# Side-chain changes in a minibinder against a Novosphingobium thioesterase superfamily protein

The target was a thioesterase superfamily protein from Novosphingobium.

Target sequence: MTFRTTGQIRSAHIDDTGIVFYPRYFEMLNAAVEDWFARGLGASFNSMHLDRGIGVPTVQLSAELEAPSTLGEELTILLTPGRIGRSSCCYDAVFTARGLVRLRATGTLVCMNLETRKSEPWPEDIRERMTQYLVPIV

Starting binder sequence: SREYEYDVYTRRSGDDEYDLAVFYDDDGIPFAVLVLHPKTNRITKVLPTPSELGNVDLDGVVRRVEAQ

A model of the two together, with the target as the first chain:
Amino acid sequence: MTFRTTGQIRSAHIDDTGIVFYPRYFEMLNAAVEDWFARGLGASFNSMHLDRGIGVPTVQLSAELEAPSTLGEELTILLTPGRIGRSSCCYDAVFTARGLVRLRATGTLVCMNLETRKSEPWPEDIRERMTQYLVPIV
Amino acid sequence: SREYEYDVYTRRSGDDEYDLAVFYDDDGIPFAVLVLHPKTNRITKVLPTPSELGNVDLDGVVRRVEAQ
Repeated sequence: MTFRTTGQIRSAHIDDTGIVFYPRYFEMLNAAVEDWFARGLGASFNSMHLDRGIGVPTVQLSAELEAPSTLGEELTILLTPGRIGRSSCCYDAVFTARGLVRLRATGTLVCMNLETRKSEPWPEDIRERMTQYLVPIV
Repeated sequence: SREYEYDVYTRRSGDDEYDLAVFYDDDGIPFAVLVLHPKTNRITKVLPTPSELGNVDLDGVVRRVEAQ
């Protein structure tokens, strides 16, 4: 149901007060989605680009900063895939450290043909693996 | 895992001041704008329009966020 990965806070992305500057979360979130595809779906972004000619851009993103994150913390990132469309996938993300939520996000991924720059259906093997995240374990 | 090139701006709309981060691809073309809303700490992503690929209209981005 949920894919877990981590994000490291680097000094280059800390503001003057020692708090993570908000664009850094976008970079970590994109990395977490890549990790999900590589480790969760068995289909790295590199293999999708080179072997299948497919990109997976985020076309919609909304997030809420709930608490600051600081240098030296490691963020746990939980991705919960939701609705899987023909050419899209929605997800929720939660960033936590020390038991406290730092950011909640929702986003939408699209399967994009890199040559035409248009959306296309998910490959069936990827769609099948994505769907496994939606099936309850009884 | 990738670090992106981005620049940061502010724009005022009425009493609100928005922070904007404009992200660039390897060719220097803007591909995303992250907008931090001043009162809610909400972050939204806005895609540049085709006419903005040479120069992002930051006031236009704020107007689109406010219309949502």

All structures and binding effects described here were computed, and none was measured.

## The binder's sheet around target Y22, P23 and F26

Scoring R2->K/F23->L suggested far poorer binding than for the starting design. Binder F23, on strand 2, had rested against target P23 and F26, while binder R2, in a loop, had only grazed target E27. The variant could not be placed reliably on the target. Loss of the aromatic ring seemed the likelier cause, although the two changes were not tested separately.

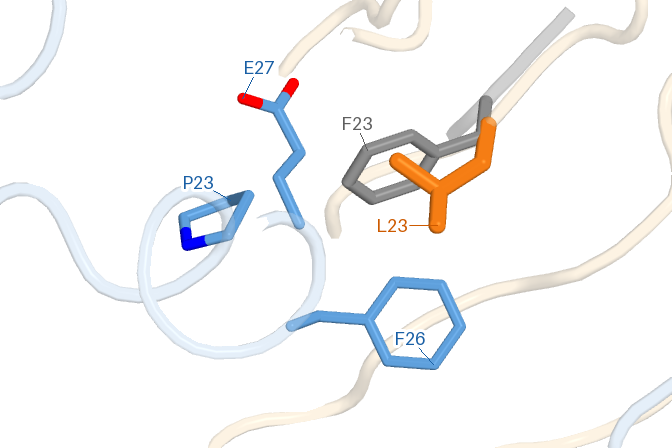
Binder F23->L beside target P23, F26 and E27, with the old side chain in gray, the new one in orange and target residues in blue. In every panel, a dashed line is a polar contact in that particular model; the text counts only contacts that most of the models share.

Against the starting design, A21->Q was predicted to be far worse. Binder A21, on strand 2, had lain against target P23 and formed a backbone hydrogen bond to target Y22. With glutamine, no dependable complex emerged, possibly because a long polar side chain did not fit where a methyl group had sufficed.

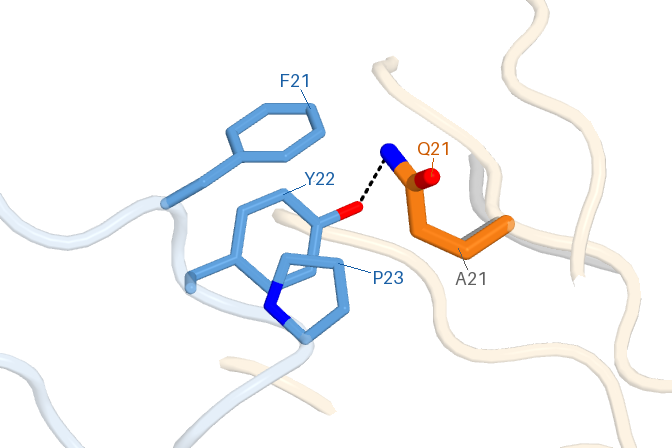
Binder A21->Q with target F21, Y22 and P23.

As a result of L34->E, much of the predicted affinity was lost. Binder L34, on strand 3, had contacted the ring of target F26 and made a backbone hydrogen bond to target Y22. The variant's binding mode was uncertain, but burying a carboxylate against an aromatic face would be expected to be costly.

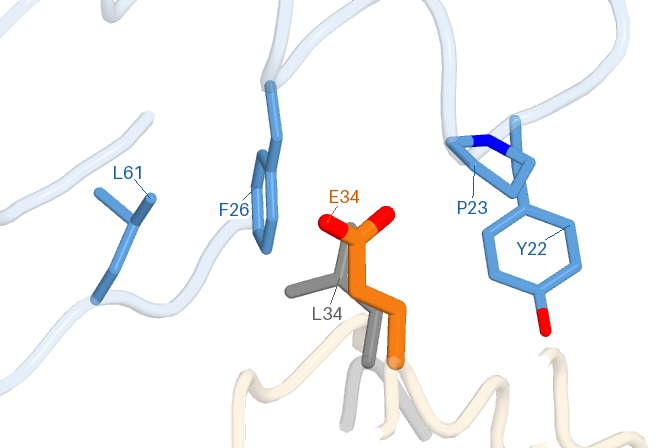
Binder L34->E with target Y22, P23, F26 and L61.

Evaluation of D19->F suggested far poorer binding than for the starting design. Binder D19, on strand 2, had contributed a backbone hydrogen bond to target Y22, and the variant gave no trustworthy arrangement. The bulky ring may have prevented a close approach to that tyrosine.

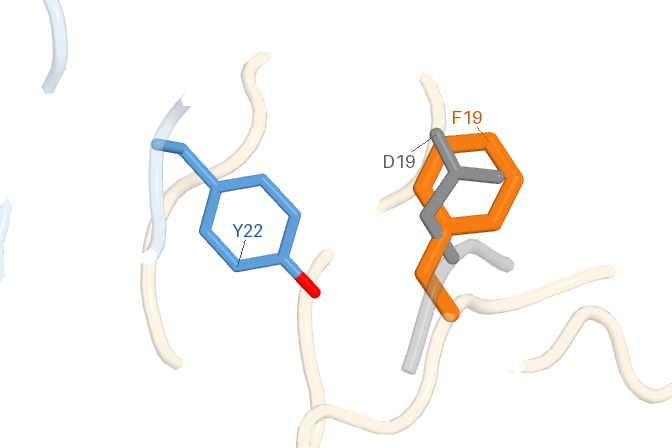
Binder D19->F near target Y22, with the variant laid onto the earlier design's pose.

Compared with the starting design, A21->D/L34->M was predicted to be worse. Binder D21 touched target Y22 and P23 and hydrogen-bonded to Y22, while binder M34 kept the contacts that leucine had made. Elsewhere, binder Y4 lost contact with target F26. The cost of partly burying aspartate may have outweighed its hydrogen bond, but the methionine could also have contributed.

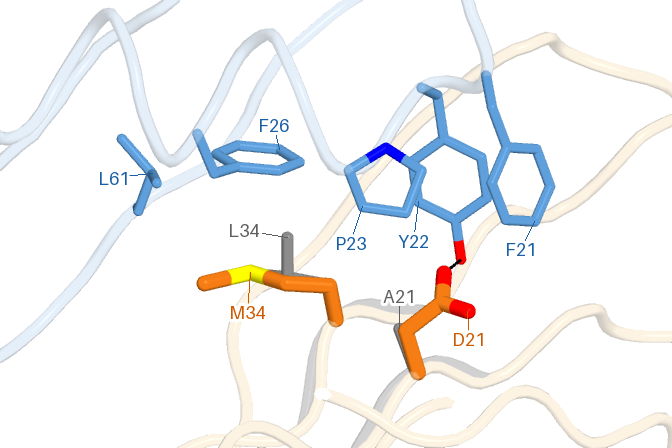
Binder A21->D/L34->M with target F21, Y22, P23, F26 and L61.

With R42->L/I43->N, predicted affinity fell sharply. Both positions lay on binder strand 4, which paired with a target strand. Binder R42 had hydrogen-bonded to target S62, and binder I43 had nestled against target Y22 and L65 while bonding backbone to backbone with target A63. No reliable complex was obtained, and the loss of either the polar or the hydrophobic contact could have been responsible.

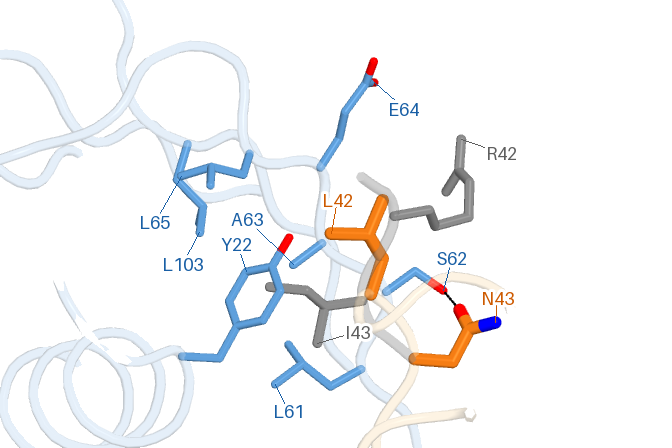
Binder R42->L/I43->N with target Y22, L103 and the stretch from L61 to L65.

Scoring A21->Y suggested poorer binding than for the starting design. The tyrosine reached target F21, Y22 and P23, and binder R42 gained a salt bridge to target E64. However, the backbone hydrogen bonds from binder positions 19, 21 and 34 to target Y22 disappeared, as did the contact of binder V8 with target F21. A larger residue here probably held the sheet away from target Y22, consistent with a site that suited a small side chain.

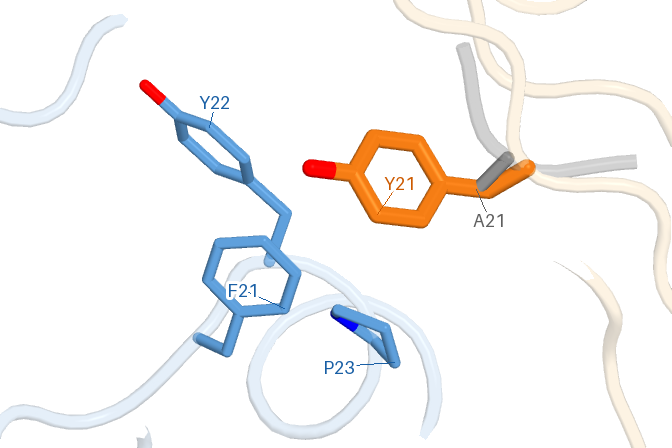
Binder A21->Y with target F21, Y22 and P23.

## The binder's loops and strand 2

Relative to the starting design, still the best design so far, D15->G was predicted to be better. Neither residue at this binder loop position made a lasting contact with the target, although binder E3 gained a hydrogen bond to target H13. Glycine may have eased the loop's geometry, but the contacts gave no direct explanation. The change was carried forward.

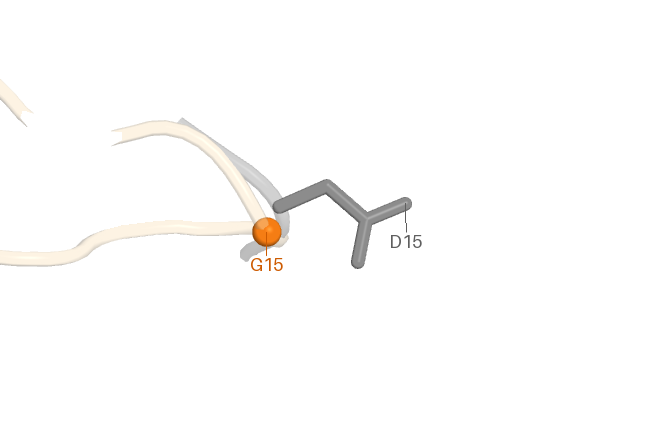
Binder D15->G, with no target residue close enough to be drawn.

As a result of E3->K, predicted affinity fell below that of the best design so far. The hydrogen bond from this binder loop residue to target H13 was lost, and lysine only brushed target A12 and E27. Binder Y6 gained packing and a hydrogen bond with target R24, while binder D19 lost its packing against target Y22. With target R10 and R24 nearby, the site probably preferred a negative charge. E3 was retained.

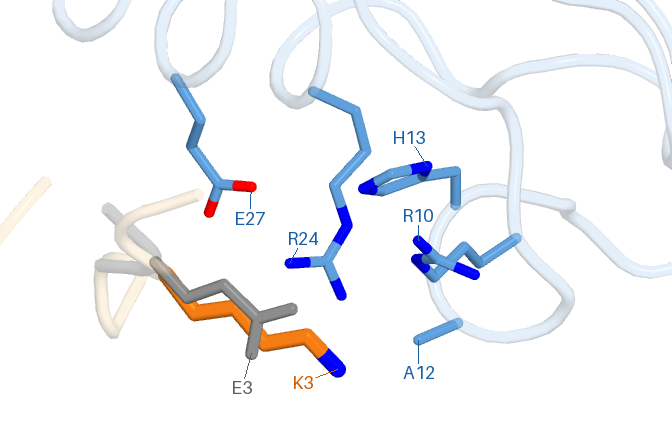
Binder E3->K with target R10, A12, H13, R24 and E27.

Evaluation of D19->S/T44->D suggested better binding. Binder S19 kept the backbone hydrogen bond and packing with target Y22 and added a side-chain hydrogen bond to it. On strand 4, binder D44 hydrogen-bonded to target S62, where threonine had only skimmed target L61. Binder A21 also came against target Y22, although binder L34 lost its backbone bond to that residue and binder R42 lost its packing with target E64. Either new hydrogen bond could have helped, and both changes were carried forward.

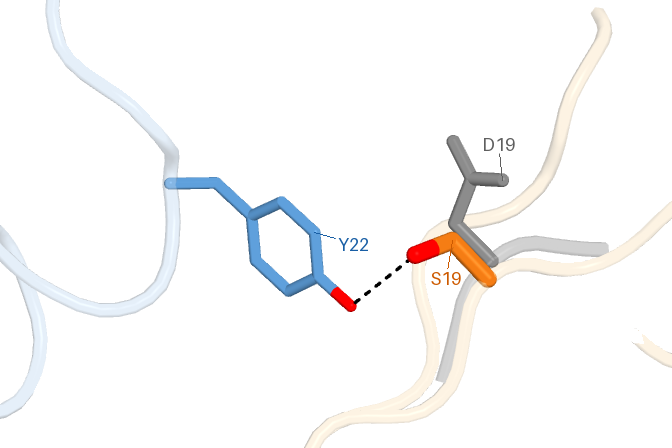
Binder D19->S with target Y22.

Against the best design so far, Y4->L was predicted to be worse. In its loop, binder Y4 had spanned target F26, E27 and N30 and hydrogen-bonded to N30. Leucine preserved the contacts with F26 and E27, including a backbone hydrogen bond to E27, but no longer engaged N30. The reach and hydroxyl group of tyrosine apparently suited this partly polar patch, and Y4 was kept.

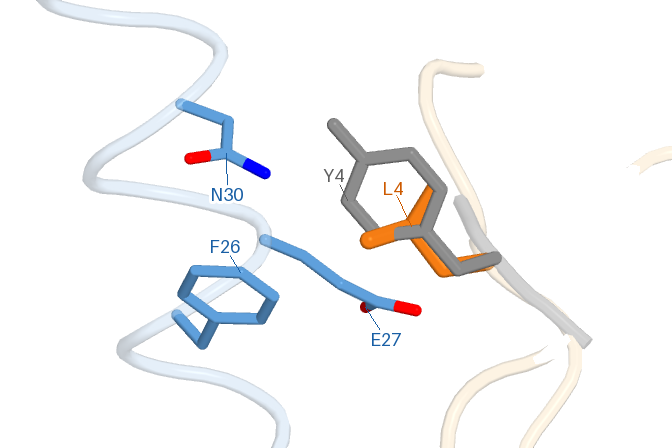
Binder Y4->L with target F26, E27 and N30.

Following F23->I, predicted affinity declined. Binder F23 had covered both P23 and F26 of the target, whereas isoleucine reached only F26. Binder L34 picked up a contact with target P23, but packing was lost between binder Y4 and target N30 and between binder A32 and target F26. A flat ring seemed to cover this helical surface better than a branched aliphatic group, in line with the earlier design containing leucine here. The change was discarded.

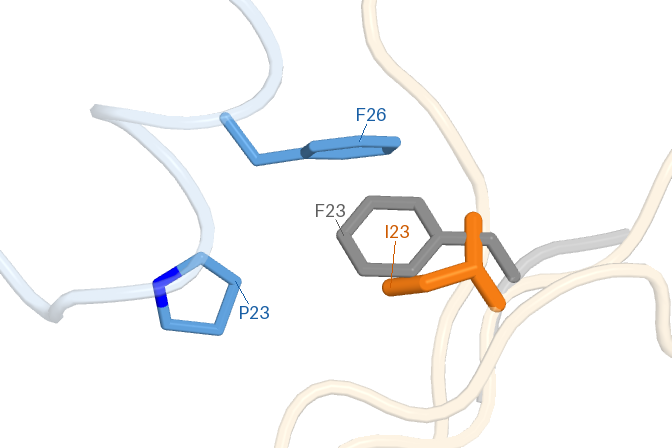
Binder F23->I with target P23 and F26.

## Binder strand 4 and the target's strand

Scoring K45->M suggested better binding than for the best design so far. Binder K45 had lain against target F26 and L61 and hydrogen-bonded to the backbone of target T58. Methionine gave up that bond, kept the backbone pairing with L61 and spread across target F26, T58, V59, Q60 and L61. Binder L47 gained a contact with target V59, while binder L34 lost one with target Y22. A flexible, uncharged side chain probably suited the nonpolar surface of F26 and L61 better. The change was carried forward.

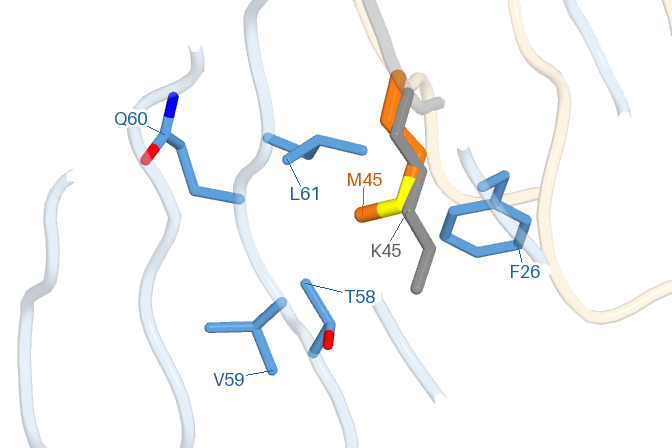
Binder K45->M with target F26, T58, V59, Q60 and L61.

Compared with the best design so far, L47->R was predicted to be about equivalent. Both residues at this binder loop position touched target V59, suggesting that the aliphatic stem of arginine could stand in for leucine. Binder Y6 gained a hydrogen bond to target R24, and binder L34 regained contact with target Y22, without evident benefit. L47 was retained.

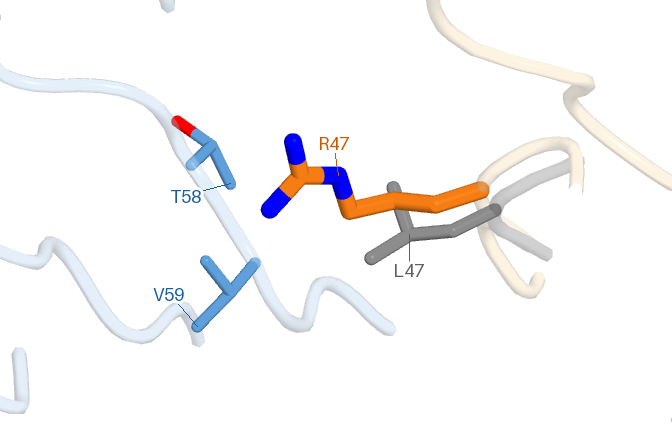
Binder L47->R with target T58 and V59.

As a result of D44->T/G54->H, predicted affinity was neither appreciably gained nor lost. By this stage binder D44 only grazed target L61 and S62, and threonine did the same. Binder loop position 54 made no persistent target contact with either residue, while binder Y6 gained a hydrogen bond to target R24. The tolerated return to threonine hinted that S19 had mattered more in the earlier pair, although the accompanying change and the altered background left this uncertain. Neither change was adopted.

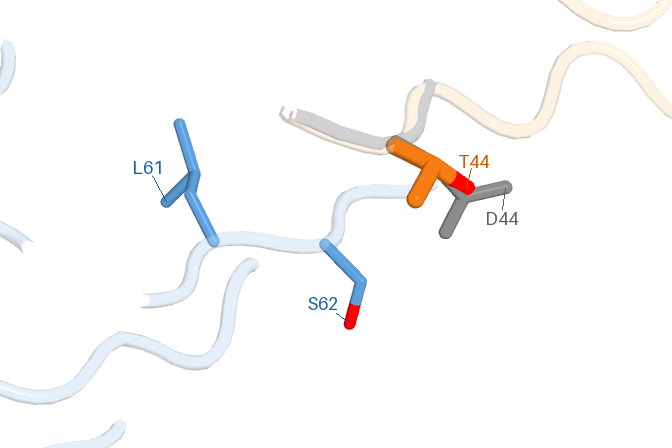
Binder D44->T with target L61 and S62.

Evaluation of I43->Q suggested far poorer binding than for the best design so far. Binder I43 had combined hydrophobic contacts to target Y22 and L65 with backbone pairing to target A63, and the variant could not be positioned with confidence. As in the design containing asparagine here, a polar amide probably failed to replace that packing. Isoleucine's preference for strand conformations may also have mattered, and I43 was kept.

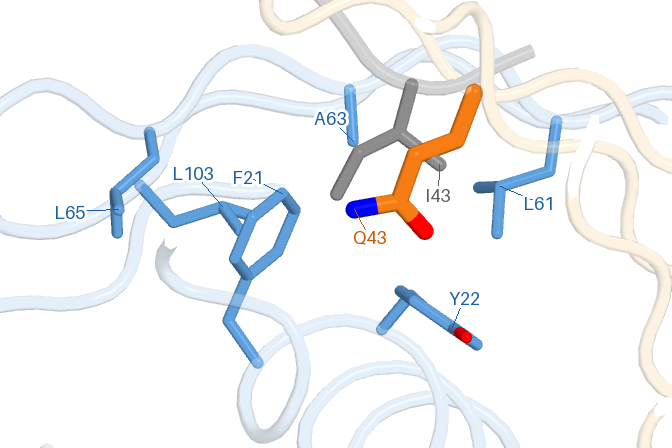
Binder I43->Q with target F21, Y22, L61, A63, L65 and L103.

## The interface as a whole

The best design overall carried D15->G/D19->S/T44->D/K45->M. It was predicted to bind far better than the starting design, and its interface was modelled with confidence.

Final binder sequence: SREYEYDVYTRRSGGDEYSLAVFYDDDGIPFAVLVLHPKTNRIDMVLPTPSELGNVDLDGVVRRVEAQ

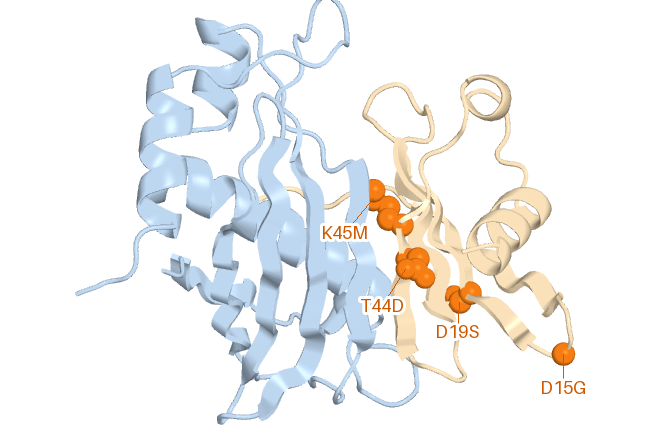
The whole final complex, with the target in pale blue, the binder in pale orange and the side chains that differ from the start as orange spheres.

The predictions favored a binder that covered the helical patch of target Y22, P23 and F26 and paired its backbone with target L61, A63 and L65, here through binder M45, I43 and N41. Over the helix, they favored an aromatic ring at binder position 23, a hydrophobic residue such as leucine at 34, and small residues beside target Y22: alanine at 21 and probably serine at 19. Along the strand, they favored isoleucine at binder position 43 and methionine over lysine at 45. At the polar margin, binder Y4 reached target N30, and binder E3 formed salt bridges with target R10 and R24 in the final model. Glycine was preferred at binder position 15 despite making no steady contact, whereas positions 44, 47 and 54 tolerated the alternatives tried.

The predictions argued against bulky residues at binder positions 19 and 21, a negative charge at 34, polar amides at 43, a positive charge at 3, and aliphatic replacements for the rings at 4 and 23.